# Side-chain changes in a nanobody against a MarR-type protein

The target is an HTH marR-type domain-containing protein from Actinomycetota.

Target sequence: MAVTRQMRRHRPDNGLTLSQLQLLGEISRAGTTTPAELGVRLHVRAQSLTDSINELLGRGLIARRPDDNDRRRQLIDITDDGARLLQADRDERDAWLHATMRDNLTDLEFDLLMLVAPILRKLAYSDTAAGTLAT

Starting nanobody, numbered sequentially like the target: QVQLVEYGGGSVQAGGYLRLSCVASGSIFLIIAMGWYRQAPGKERELVASITSLGKANYADSVKGRFTISRDNAKNTVYLQMNSLKPEDTAVYYCAAESFIYLQYDYWGQGTQVTVSS

Structure prediction before any mutation:
Amino acid sequence: MAVTRQMRRHRPDNGLTLSQLQLLGEISRAGTTTPAELGVRLHVRAQSLTDSINELLGRGLIARRPDDNDRRRQLIDITDDGARLLQADRDERDAWLHATMRDNLTDLEFDLLMLVAPILRKLAYSDTAAGTLAT
Amino acid sequence: QVQLVEYGGGSVQAGGYLRLSCVASGSIFLIIAMGWYRQAPGKERELVASITSLGKANYADSVKGRFTISRDNAKNTVYLQMNSLKPEDTAVYYCAAESFIYLQYDYWGQGTQVTVSS
Repeated sequence: MAVTRQMRRHRPDNGLTLSQLQLLGEISRAGTTTPAELGVRLHVRAQSLTDSINELLGRGLIARRPDDNDRRRQLIDITDDGARLLQADRDERDAWLHATMRDNLTDLEFDLLMLVAPILRKLAYSDTAAGTLAT
Repeated sequence: QVQLVEYGGGSVQAGGYLRLSCVASGSIFLIIAMGWYRQAPGKERELVASITSLGKANYADSVKGRFTISRDNAKNTVYLQMNSLKPEDTAVYYCAAESFIYLQYDYWGQGTQVTVSS
């Protein structure tokens, strides 16, 4: 996807790989989660996430704590630093996209794109059961 | 940048009601859906209700018939009317917005506490 490639080129340099940013994003969307639950969300085995989780922990972007109700479970949360890093990354990407659309689209083309976007959302969710993407 | 601010949380007795609102500001042209998620301690966030920019609403099974989501496009505001509240509805409620490009919820408010006592 050419647009996706261009957005990757205009990301802030925060020292994370794309897969580490994706993992941080999934933790943010989940709120509190576990490695097992992240594996389900990302369609990978939880063991394959160990190095990435440790990197995010070492940078202080996530925190790990035992579950008070089940001490065998380890809960993972995003930290304030992790949330700020994700917000800065999104802000830079969104600013680039807005400027690119302004510089390359007519007003009519922009308006048509904004009208079509919910229709594309409808089609994208038709392949997932009842639009339950977060669960 | 997109900013979401929640209003209307609080404490109520079981069987009571609350109305939450979420005001969106900033680069809102990227937003094609808004919704409410909730998170109880030690659990992942779960979808409660969502509504698209065209007005199509979806609900979690656990809240169907009790909660209603609506939006005011002129004010960039989404509401969640919560009726017949149960202690199980106790959670932090987050407003969320889905971006045009990624078709997933990428923007979140700071959350508002809802507590339902028996």

All structures and effects described here come from computation, not from experiment.

## CDR contacts with the target helices

The mutant T52->W/E98->Y/Y102->D is predicted to weaken affinity. In the parent sequence, T52 and E98 lie against target R121, E98 forming a salt bridge, while Y102 rests on target R93. The mutant cannot be placed reliably, so the loss of that charge pair is only a possible cause.

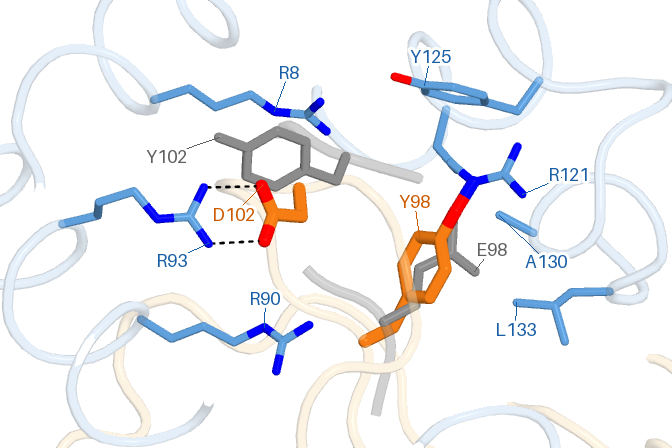
Y102->D and E98->Y near target R90, R93, R121 and Y125, with old side chains gray, new ones orange and target residues blue. Throughout, dashed lines are the polar contacts of just the one model drawn; a bond that most other predictions lack is treated as absent in the text.

The Y102->I variant is predicted to be inconsequential and is not retained. Isoleucine meets target R93 as tyrosine does, suggesting that an aliphatic side chain can also cover the arginine's hydrocarbon stem.

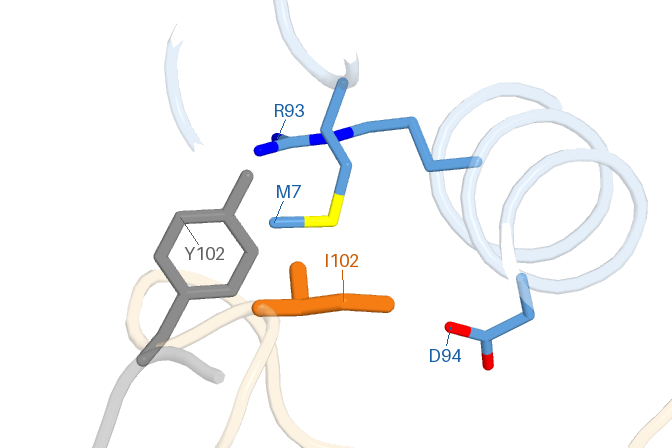
Y102->I with target M7, R93 and D94.

With F29->Y/L30->K/Y105->L in place, predicted binding is weaker than for the parent sequence. Originally, F29 contacts target H98, L30 contacts target D94, and Y105 grazes target R29 and R121. No dependable model of the new complex emerges to explain the decline.

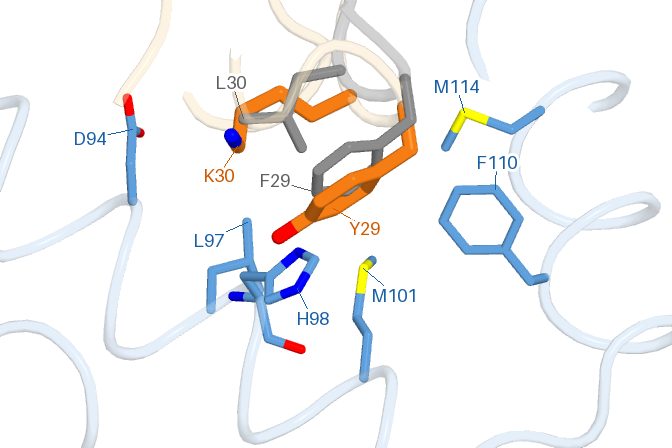
F29->Y and L30->K with target D94, L97, H98 and F110.

F29->Y/Y102->F/Y105->I has essentially no predicted effect and is set aside. Y29 keeps the contact with target H98, F102 extends to target R90 as well as R93, and I105 only brushes target R29. Since F29->Y is tolerated here, the preceding loss more plausibly involves L30->K or Y105->L.

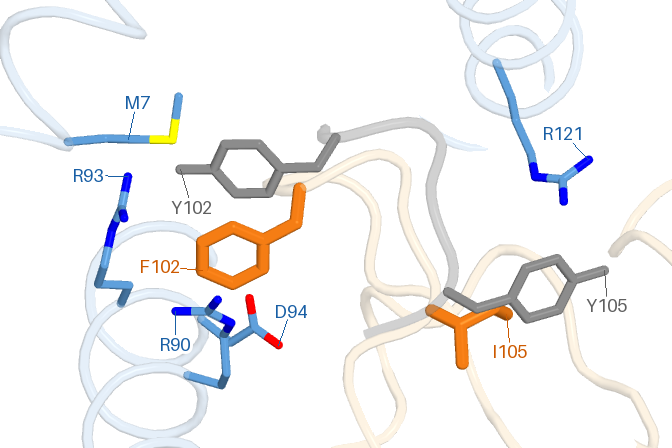
Y102->F and Y105->I with target R90, R93 and R121.

F29->A/M34->V/Y102->F improves predicted affinity and becomes the parent sequence. Alanine still reaches target H98, position 34 has no lasting target contact before or after, and F102 again spans target R90 and R93. Nearby, binder L30 gains target M101. Y102->F also appears in the preceding neutral mutant, and no single change can be credited.

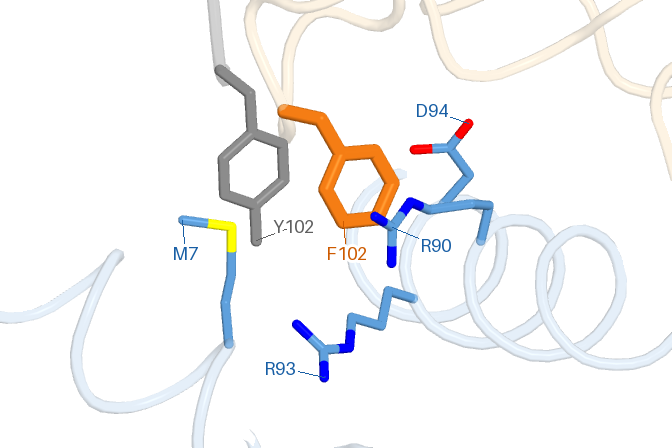
Y102->F with target M7, R90, R93 and D94.

## Along the CDR3 loop

The S99->P variant is predicted to be strongly detrimental, and no reliable binding pose is found. Serine makes a hydrogen bond to target D94. Proline has neither a hydroxyl nor a backbone NH and restricts the chain, so it may both remove that bond and distort the loop.

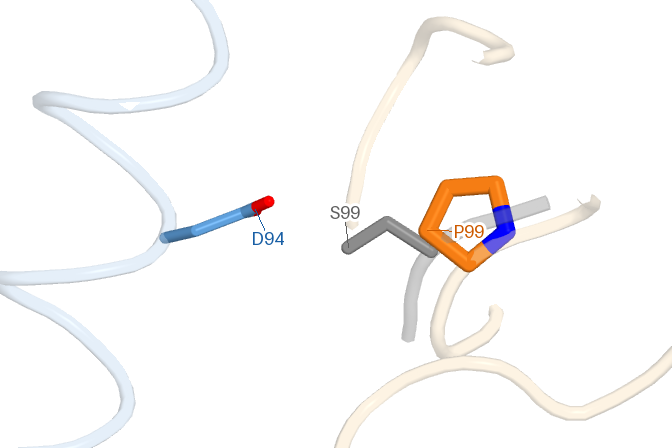
S99->P with target D94.

With Y105->P in place, predicted binding is stronger, and this mutant becomes the parent sequence. The position trades tyrosine's hydrogen bond to target R121 for nonpolar contact with target R29. The compact ring may fit well against the arginine stem, and its rigidity may suit this point in the loop.

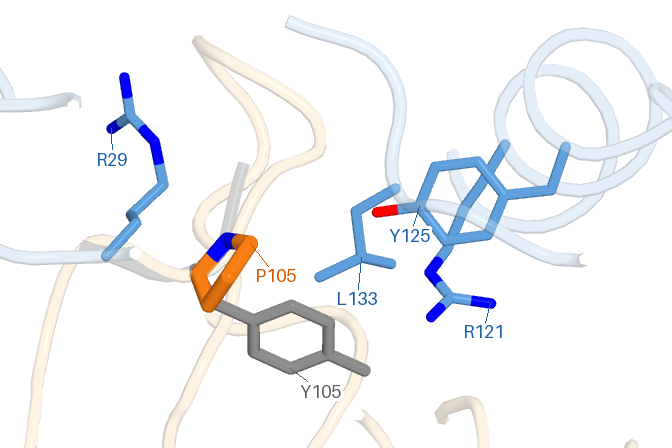
Y105->P with target R29, R121 and Y125.

E98->I is unfavorable in the prediction. Isoleucine still touches target R121, but glutamate's salt bridge to it and hydrogen bond to target Y125 both disappear. New hydrogen bonds elsewhere do not compensate, which suggests that this site calls for a carboxylate.

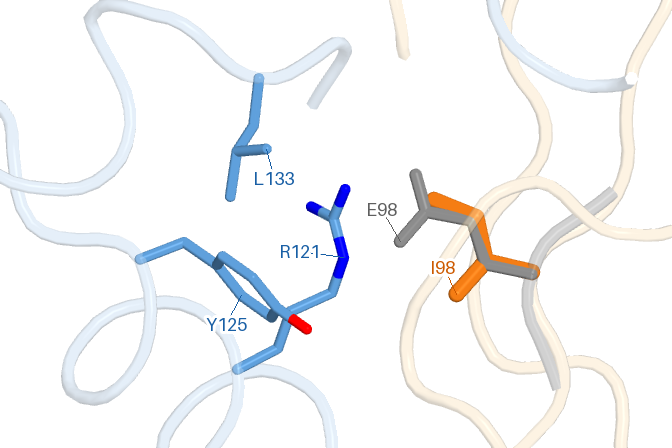
E98->I with target R121, Y125 and L133.

## The nonpolar surface and its margins

L54->A/I101->A/D106->S leaves predicted affinity about where it was and is not kept. A54 still meets target P118, while A101 largely withdraws from target M7 and L97. S106 gives up aspartate's salt bridges to target R29 and R90, although it stays against R90 and makes a backbone hydrogen bond to it. Either the lost contacts are dispensable or the changes offset one another.

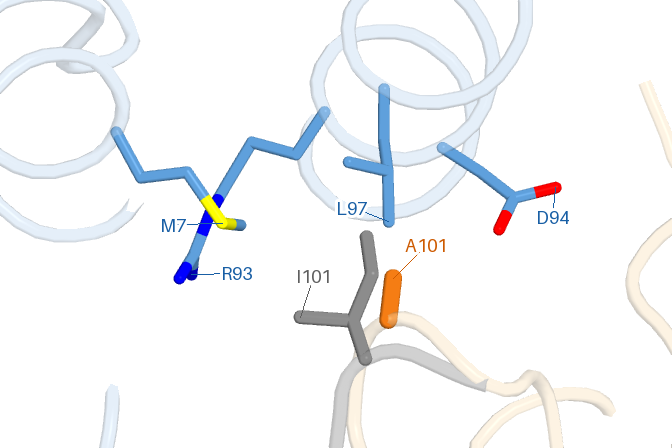
I101->A with target M7, R93, D94 and L97.

The K56->I/F100->L/I101->M variant is predicted to be beneficial and is adopted as the parent sequence. Lysine 56 has no persistent contact, whereas isoleucine lies against target K122 without bringing a like charge. Position 100 shifts from target L97, L113, M114 and A117 to target M101 and M114. The binder's new M101 keeps target M7 and L97 and adds R93. A better nonpolar fit is a reasonable inference, though the contributions cannot be separated.

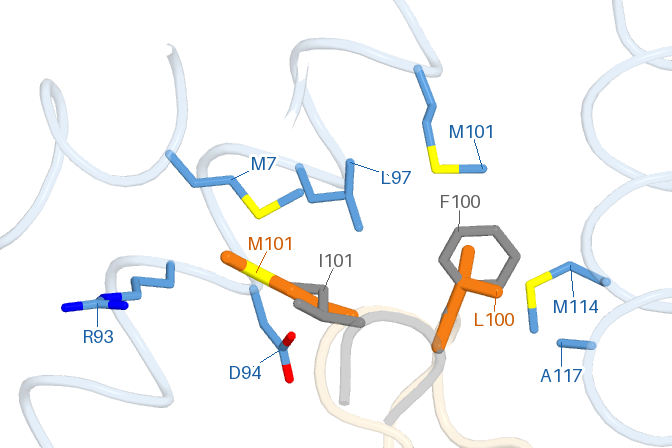
F100->L and I101->M with target M7, R93, L97, M101 and M114.

## Around the target arginines

With T52->P/S99->G/F102->E in place, predicted binding is weaker than for the parent sequence. Position 52 loosens its hold on target P118 and R121, and glycine loses the hydrogen bond to target D94. E102 forms a salt bridge with target R93 in place of the ring's contact with R90 and R93, but the new charge pair is not enough to carry the combination.

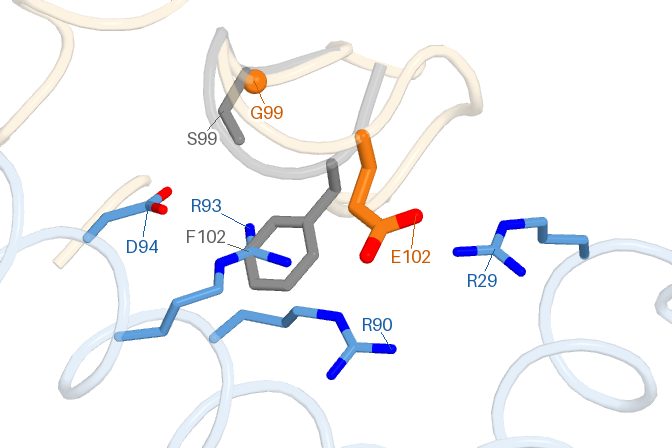
F102->E and S99->G with target R90, R93 and D94.

S50->Q/P105->L/D106->R is markedly unfavorable in the prediction. Q50 gains a hydrogen bond to target R121, which serine only skims, but L105 loses proline's contact with target R29. R106 replaces the salt bridges to target R29 and R90 with a positive charge beside R90. Since serine is tolerated at 106 in another combination, repulsion may matter more than the missing bridges.

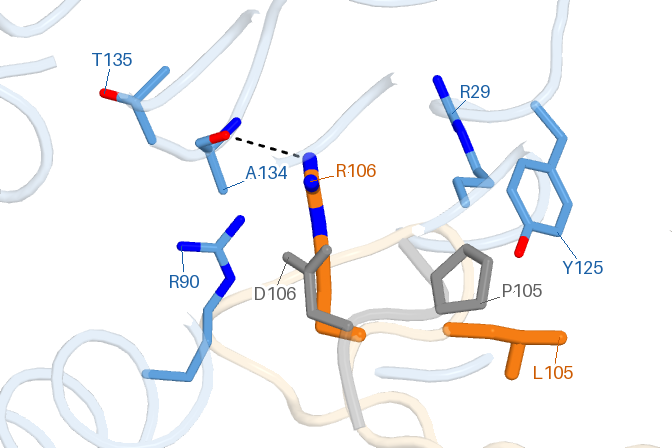
D106->R and P105->L with target R29 and R90.

A29->V/D106->I/Y107->H greatly weakens predicted affinity. Valine makes fuller contact than alanine, meeting target H98 and F110, but I106 lacks the salt bridges. H107 forms hydrogen bonds to target Q87 and D94, yet loses tyrosine's packing across Q87, R90 and D94 and its bond to the R90 backbone. Binder V2 also loses its backbone hydrogen bonds to target Q87 and D91, suggesting a general loosening along this helix.

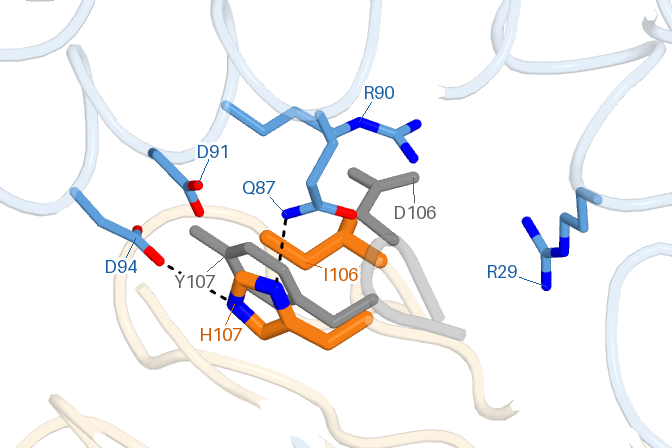
Y107->H and D106->I with target R29, Q87, R90 and D94.

The T52->R/F102->L/Q104->R variant is predicted to be detrimental. R52 keeps target P118 but brings a like charge close to R121. R104 stays on target R29 and pairs with E26, at the price of approaching the positive charges of both R29 and R41. L102 makes only glancing contact with target R90 and R93. Repulsion and poorer packing may both contribute.

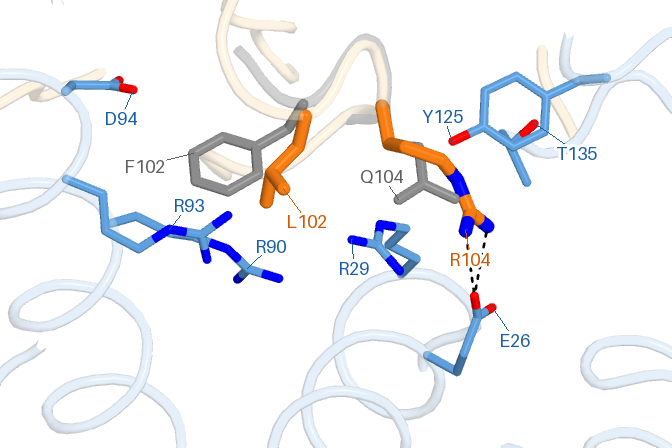
Q104->R and F102->L with target E26, R29, R90 and R93.

## CDR1 and CDR3 between target H98 and R29

With L30->D/L100->F/P105->R in place, predicted binding is much weaker. Leucine 30 sits among target L97, H98 and F110, whereas aspartate loses those contacts and lies near the like-charged target D94. R105 leaves target R29 for T135, and F100 covers target L113, M114 and A117 instead of M101 and M114. Phenylalanine occupies position 100 in earlier parent sequences, so the other changes are likelier causes.

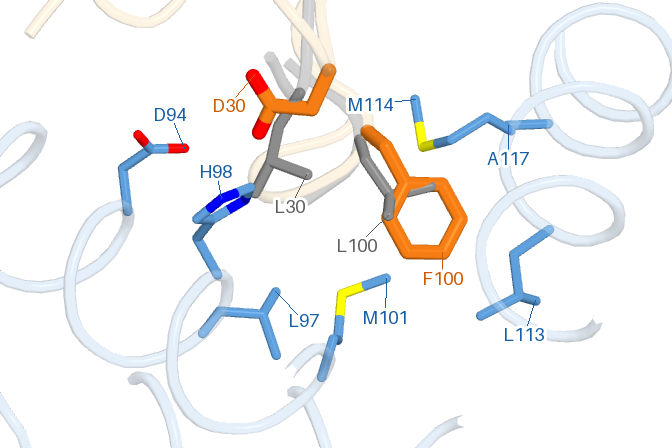
L100->F and L30->D with target D94, L97, H98 and M114.

L30->G/S53->R/F102->Y is strongly unfavorable in the prediction. R53 makes firmer contact with target M114 than serine does, and Y102 keeps target R90 and R93 while adding a backbone hydrogen bond to Y125. Glycine, however, vacates the site formed by target L97, H98 and F110. That loss is a plausible cause, though it is not tested alone.

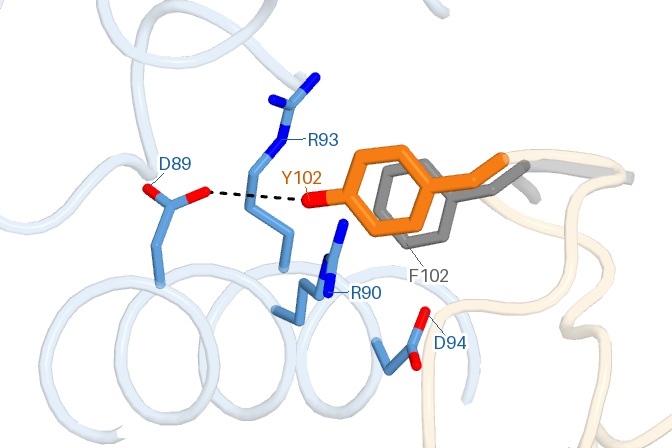
F102->Y with target R90, R93 and D94.

P105->N weakens predicted affinity. Asparagine scarcely reaches target R29, against which proline sits closely. This isolated change supports the inference that proline's fit, its rigidity or both matter here.

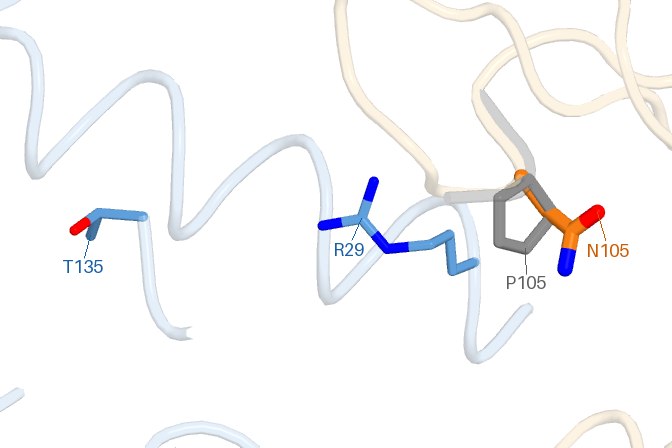
P105->N with target R29 and T135.

## The interface as a whole

The best design carries F29->A/M34->V/K56->I/F100->L/I101->M/Y102->F/Y105->P. It has a confidently modelled interface and is predicted to bind far better than the starting nanobody.

Final sequence: QVQLVEYGGGSVQAGGYLRLSCVASGSIALIIAVGWYRQAPGKERELVASITSLGIANYADSVKGRFTISRDNAKNTVYLQMNSLKPEDTAVYYCAAESLMFLQPDYWGQGTQVTVSS

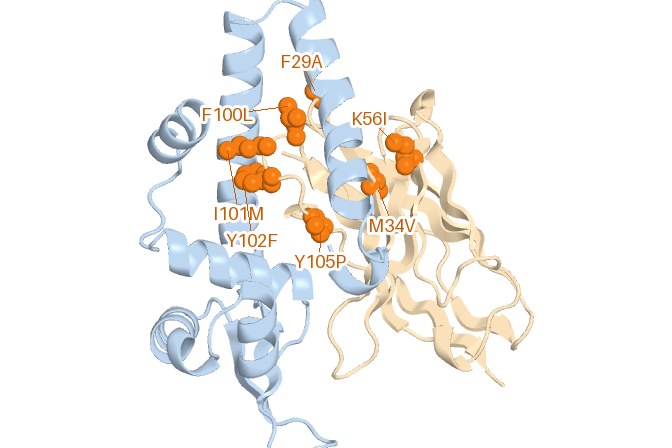
The final complex, with the target pale blue, the binder pale orange and side chains that differ from the start as orange spheres.

The clearest evidence, from single changes, concerns CDR3. The predictions favor glutamate at 98 to pair with target R121, serine over proline at 99 beside target D94, and proline at 105 against target R29.

Mostly on the evidence of combined changes, they also favor nonpolar side chains at binder positions 30, 100 and 101, covering target M7, L97, M101, F110 and M114, and at 56, beside target K122. Phenylalanine or another well-fitting hydrophobic residue suits 102, over target R90 and R93. Y107 along target Q87, R90 and D94 is worth keeping, as is D106 between target R29 and R90, although serine is tolerated there in one combination. Framework residues Q39, E44 and R45 contact the target around S28 to T33 but are never varied, so their importance is untested.

The predictions argue against proline at 99, removing the carboxylate at 98 and replacing P105. More tentatively, they disfavor charge or glycine at 30, acidic residues at 102, and arginine at 52, 104 or 106, where it confronts the target's own arginines.